# Minibinder variants against a Methylotenera DUF4157 domain-containing protein

Target, the DUF4157 domain-containing protein from Methylotenera: MAVERPLTQTEQQLFSPYFKAHTLKIVRIIEGYVPFWLFQRMSGVVVGHRIYLRVPLKPLHADLLYSAANIELLAHELTHVEQYLSGMTILKYLWASRCGYQNNPYEIEAYAKGAMVRAAYL

Starting minibinder: QNHPKFLFYKMRKLLLQAIKKGYTAEEAADYALEGFAAPLADDDPGVDVEEAKDIFKFFFEKIKKEQ

All structures and binding outcomes here are computer predictions, not laboratory measurements.

## The target helix from I90 to S97

The first variant combined F6H, L7V, V47R and F56L in the starting binder, and the modelled interface deteriorated sharply. In the parent sequence, binder F6, L7 and V47 had rested against target L38, I90 and L91 respectively, while binder F56 only grazed target L94. The variant could not be placed reliably. Disrupted hydrophobic packing was a plausible cause, but no single mutation could be blamed.

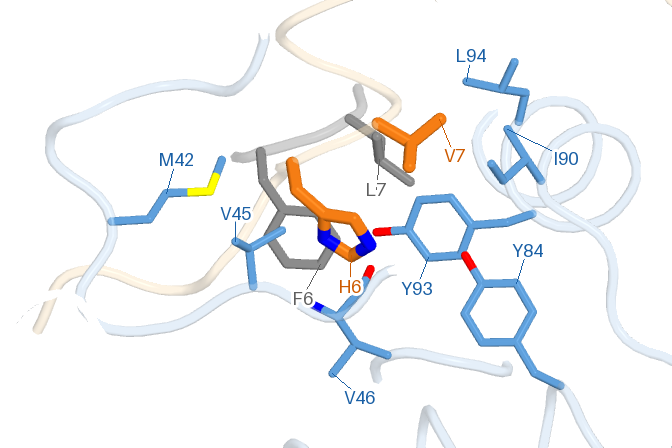
Binder F6H and L7V, with old side chains gray and new ones orange, near target M42, V45, I90 and Y93 in blue. Dashes in these pictures mark polar contacts in a single prediction; the discussion ignores those that don't recur across predictions.

A52W alone, in binder helix 3, also caused a large deterioration. The alanine had sat against target L91, and no dependable binding mode emerged with tryptophan. The indole ring was probably too bulky for that space.

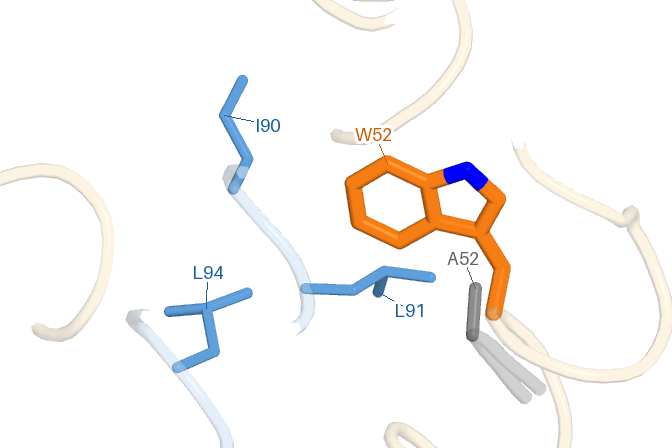
Binder A52W beside target I90, L91 and L94.

With L40I and F58H, the modelled interface deteriorated. Binder L40 had touched target I90 and L91, and binder F58 had lain against target W95 and R98. The new placement was uncertain, so either the altered branching at position 40 or the smaller, more polar ring at 58 might have been responsible.

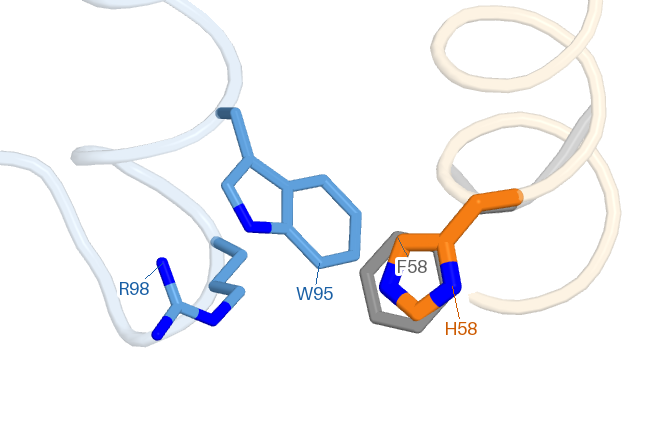
Binder F58H with target W95 and R98.

F8E, P39W, D43W and I55Y came together, and the modelled interface deteriorated greatly. Binder F8 had contacted target S97 and Y101, binder P39 target W37, and binder I55 target L91 and W95. Binder D43 had hydrogen-bonded to the backbone of target I90. A new charge and several larger rings may have overwhelmed the fit, but there was no trustworthy structure to show how.

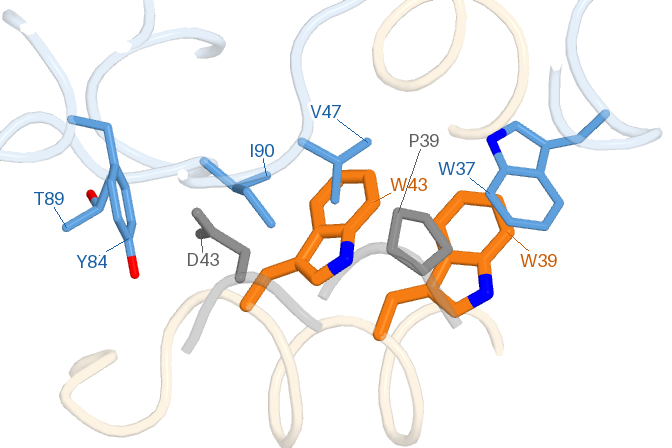
Binder D43W and P39W near target W37, V47, T89 and I90.

The single mutation F36E, in binder helix 2, brought another steep deterioration. The phenylalanine had covered target I90 and L94. Although the variant's position was unresolved, the chemistry suggested a reason: glutamate is costly to strip of water, and these aliphatic side chains offer its charge no partner.

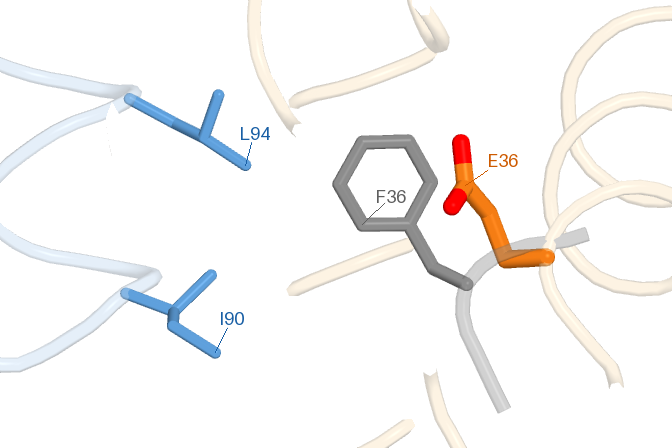
Binder F36E facing target I90 and L94.

## The start of binder helix 1 and the end of helix 2

K5S improved the modelled interface and was carried forward. The lysine, in the loop before binder helix 1, had only brushed target M42. Serine instead lay against target Y93 and hydrogen-bonded to it, suggesting that a short polar residue let the loop settle closer to the target.

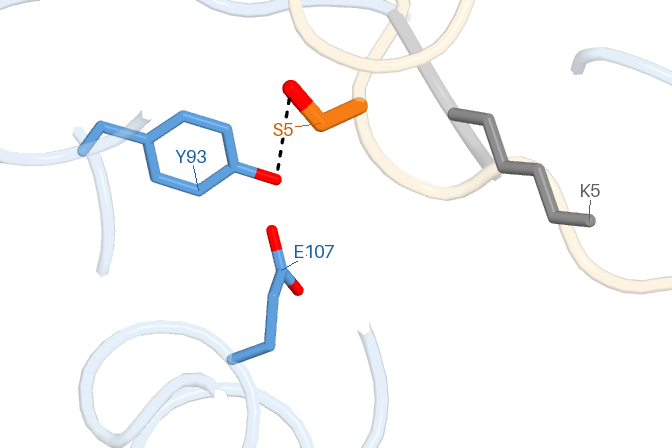
Binder K5S near target Y93 and E107, with the old binder laid onto the new pose.

When F6I and F36Y were added to this new parent sequence, the modelled interface deteriorated. Binder I6 kept the phenylalanine's contacts with target L38, M42 and V45 and added F39, while binder Y36 still met target I90 and L94. Elsewhere, binder F8 lost target Y101. That loss, or a hydroxyl beside a nonpolar patch, may have mattered, but the mutations were not tested separately.

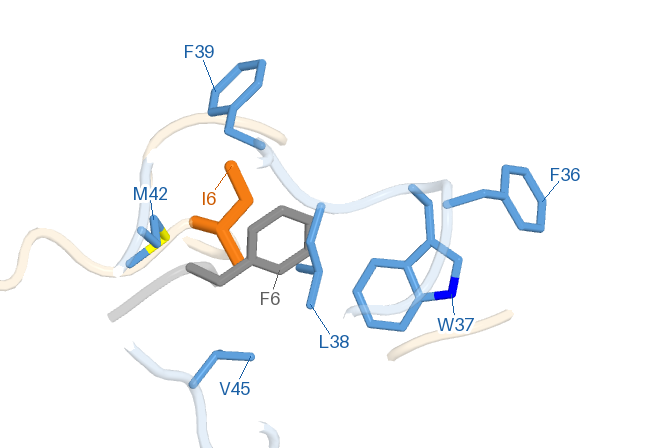
Binder F6I among target L38, F39, M42 and V45.

Pairing F6S with D43A improved the modelled interface greatly, and both entered the parent sequence. Binder position 6 gave up its packing against target L38, M42 and V45, and the serine merely skimmed target Y93 and Y101. Binder A43 lost the aspartate's hydrogen bond to target I90 but stayed against that residue and reached target V47.

Around them, binder L7 gained target V45, binder P39 gained target V47 and binder D44 gained target T89, while binder L40 left target L91. The smaller side chains probably allowed the binder to reseat, though the share due to each was unknown.

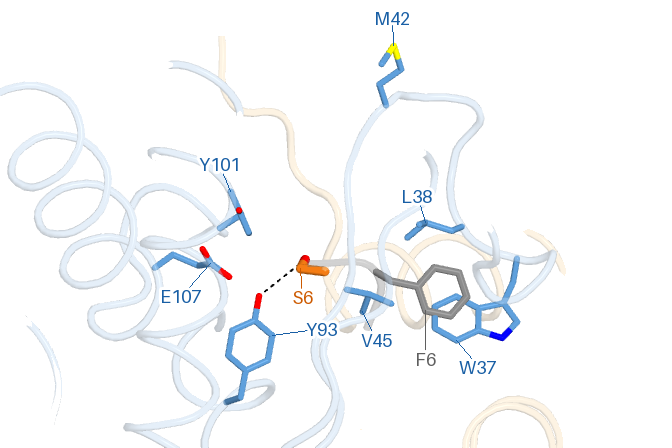
Binder F6S with target L38, M42, V45, Y93 and Y101.

F8Y with D42M left the modelled interface about the same, and the pair was set aside. Binder Y8 touched target Y93, S97 and Y101, as phenylalanine had. At binder position 42, methionine kept target V47 and exchanged a salt bridge to target R50 for packing against target W37 and Y52. Binder P39 also picked up target W37. The nonpolar gains may have offset the lost charge pair.

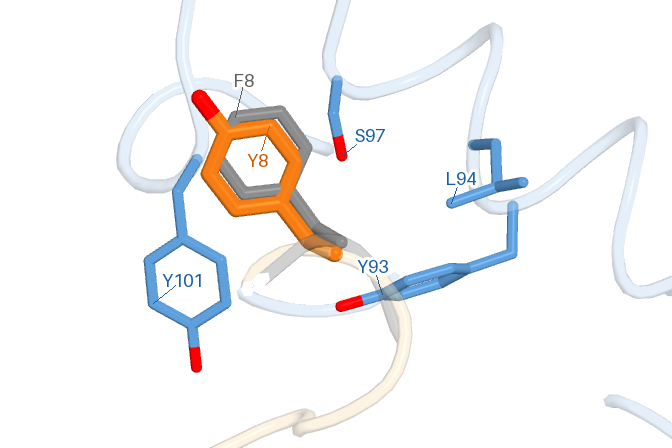
Binder F8Y beside target Y93, L94, S97 and Y101.

On its own, S6L made the modelled interface deteriorate severely. Where serine had lightly touched target Y93 and Y101, leucine pressed against target L38 and M42, much as F6 and I6 had. A bulky hydrophobic residue here apparently held the binder in a less favorable position despite making contacts of its own.

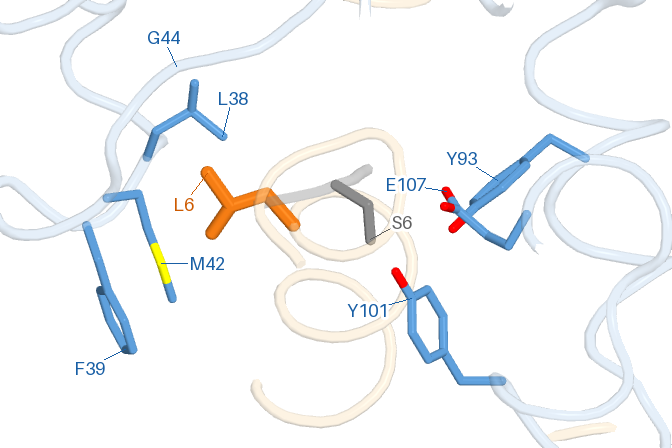
Binder S6L near target L38, M42, Y93 and Y101.

A variant carrying S6A, A43S, A52S and F59V likewise showed a large deterioration. In the parent sequence, binder A43 had met target V47 and I90, binder A52 target L91, and binder F59 target L94, S97 and R98. The mutations put hydroxyls at nonpolar contacts, removed an aromatic ring and took the hydroxyl from position 6. Without a credible predicted complex, these effects could not be untangled.

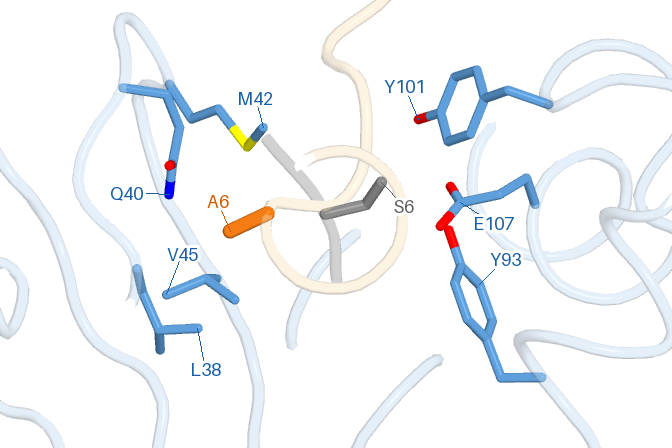
Binder S6A with target L38, M42, Y93 and Y101.

## Binder helix 1 and the target loop around W37

Tested alone, F8Y made no appreciable difference to the modelled interface and was not retained. Either ring lay against target Y93, S97 and Y101, so the added hydroxyl seemed to be tolerated without contributing much.

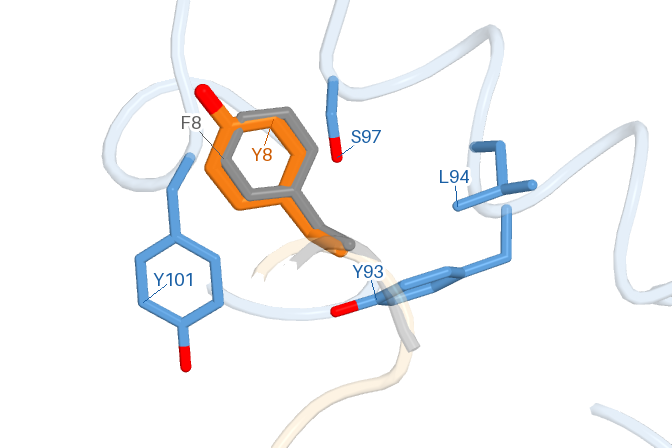
Binder F8Y against target Y93, S97 and Y101.

The next variant combined F8Y, K10M, K13E and D42M. The modelled interface improved, and all four were carried forward. Binder M10 kept the lysine's contact with target W37 and added target M42. Binder K13 had hardly reached target W37, whereas E13 lay against target F39 and formed a salt bridge with target R41. Binder Y8 kept its neighbors, and binder M42 again traded target R50 for W37 and Y52.

Elsewhere, binder P4 gained target L73 and E77, binder S6 hydrogen-bonded to the backbone of target G44, and binder P39 and A43 lost target V47. Because F8Y and D42M had been neutral as a pair, the gain probably depended on replacing one or both lysines. Less positive charge would suit a target loop bearing aromatic rings and an arginine.

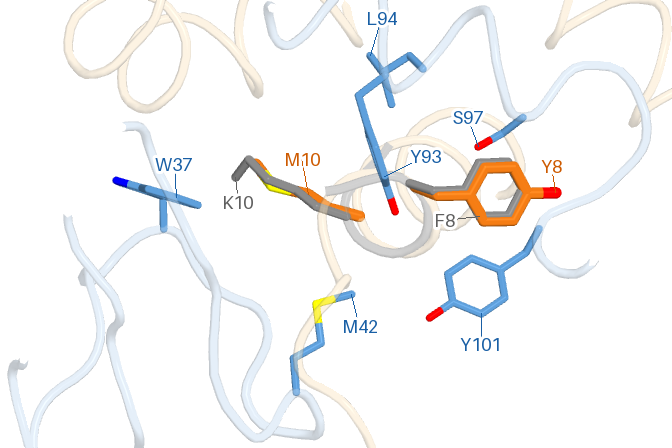
Binder F8Y and K10M with target W37, M42, Y93 and Y101.

After M10L, the modelled interface was essentially unchanged, so methionine stayed. Leucine held on to target W37 and M42 and added F39, and binder A43 regained target V47. However, binder S6 lost target M42 and its hydrogen bond to target G44, and binder M42 lost target W37. These shifts appeared to cancel.

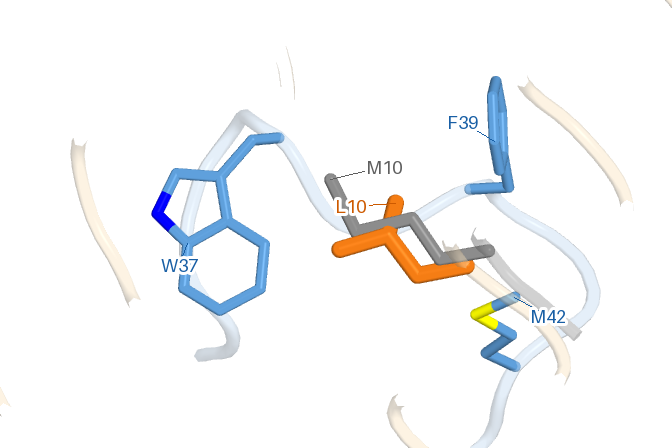
Binder M10L among target W37, F39 and M42.

M10W together with I55W caused the modelled interface to deteriorate. Binder W10 touched target W37 and L38 rather than W37 and M42, while binder W55 kept the isoleucine's partners, target L91 and W95. Binder A43 gained target V47, but binder P4 lost target L73 and E77, and binder S6 lost target M42. One or both indoles may have nudged the binder's N-terminal end out of place.

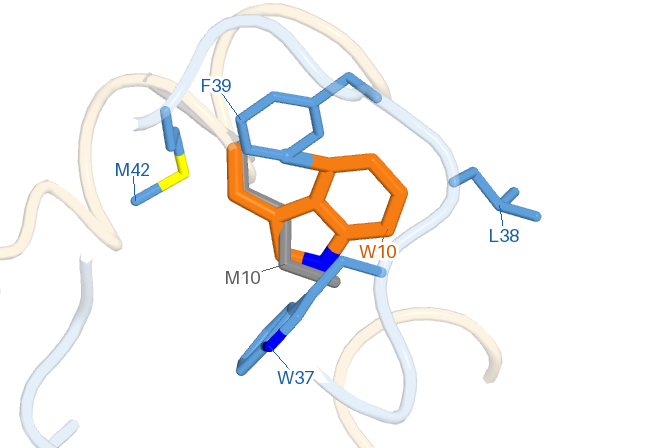
Binder M10W beside target W37, L38, F39 and M42.

## The binder's loops and the surface around target V45 and L91

The modelled interface held steady with P4Y, which was not adopted. Proline had nestled against target G44, L73 and E77, whereas tyrosine made only glancing contact with target M42, S43 and G44. Binder S6 left target M42 and switched its hydrogen bond from target G44 to Y93. The contacts did not clearly explain why losing the proline's packing cost so little.

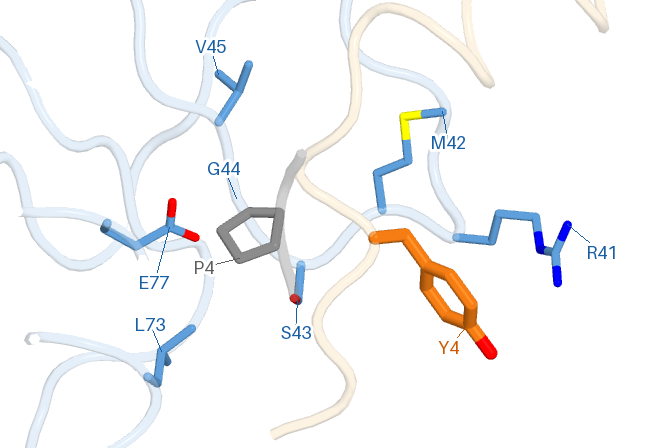
Binder P4Y near target M42, S43, G44, L73 and E77.

Binder mutations V47Y and A52I also had little net effect, and the parent sequence stood. Both original residues had contacted target L91; I52 still did, but Y47 scarcely reached it. Binder H3 moved from target Y111 to Y101, and binder A43 gained target V47, while binder E13 lost its salt bridge and binder M42 lost target W37. In this setting, position 52 seemed to have room for isoleucine, although tryptophan had fared badly earlier.

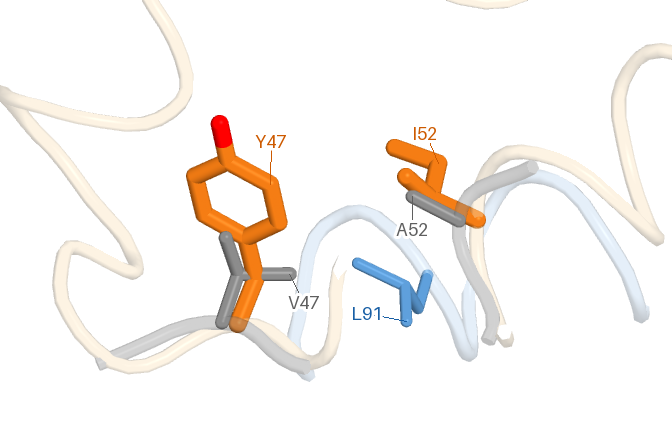
Binder A52I and V47Y around target L91.

L7I left the modelled interface much as it was and was not kept. Leucine had touched target W37, V45, I90 and Y93, and isoleucine touched target V45, Y93 and L94. Binder P4 lost target E77, and binder M42 lost target W37. This broad hydrophobic patch appeared to accept either branched shape.

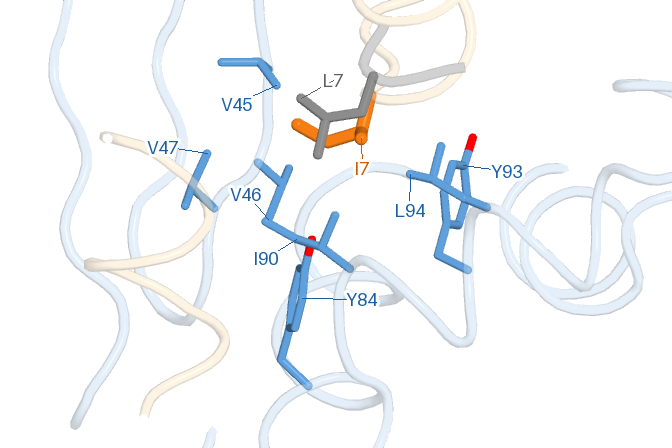
Binder L7I among target V45, I90, Y93 and L94.

## The interface as a whole

The best design carried K5S, F6S, F8Y, K10M, K13E, D42M and D43A, and its confidently modelled interface was greatly improved over the start.

Final minibinder: QNHPSSLYYMMRELLLQAIKKGYTAEEAADYALEGFAAPLAMADPGVDVEEAKDIFKFFFEKIKKEQ

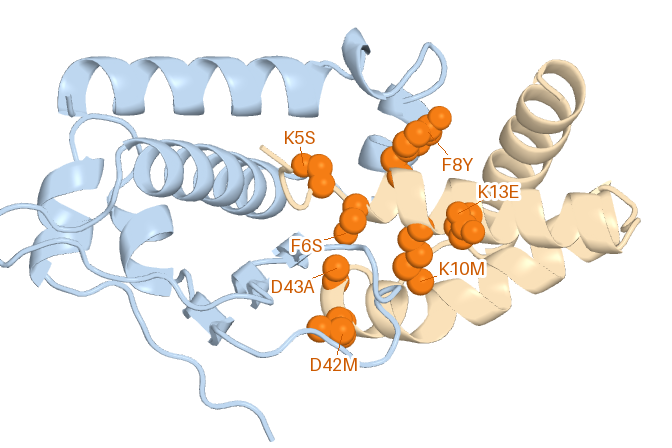
The final complex, with the target pale blue, the binder pale orange and the side chains that differ from the start as orange spheres.

The predictions favored a hydrophobic face over target I90, L91, L94 and W95. Binder F36 had the clearest support, joined by aliphatic L7, M11, L40 and I55, aromatic F58 and F59, and compact A43 and A52. Most of these assignments rested on contacts or combined mutations rather than isolated tests.

Near the binder's N terminus, the models preferred small polar residues at positions 5 and 6. In the final complex, these serines hydrogen-bonded to target H80 and the backbone of target G44 respectively. Either phenylalanine or tyrosine served at binder position 8, against target Y93 and Y101. Along the target's W37 loop, the favored combination placed methionine or leucine at binder position 10 and glutamate at 13, near target R41. Methionine at binder position 42 fitted but showed no benefit of its own.

The predictions argued most clearly against a bulky hydrophobic residue at binder position 6, a negative charge at 36 and tryptophan at 52. Variants that put larger rings at 10 and 55, or shrank those at 58 or 59, also fared poorly, though always with more than one mutation present.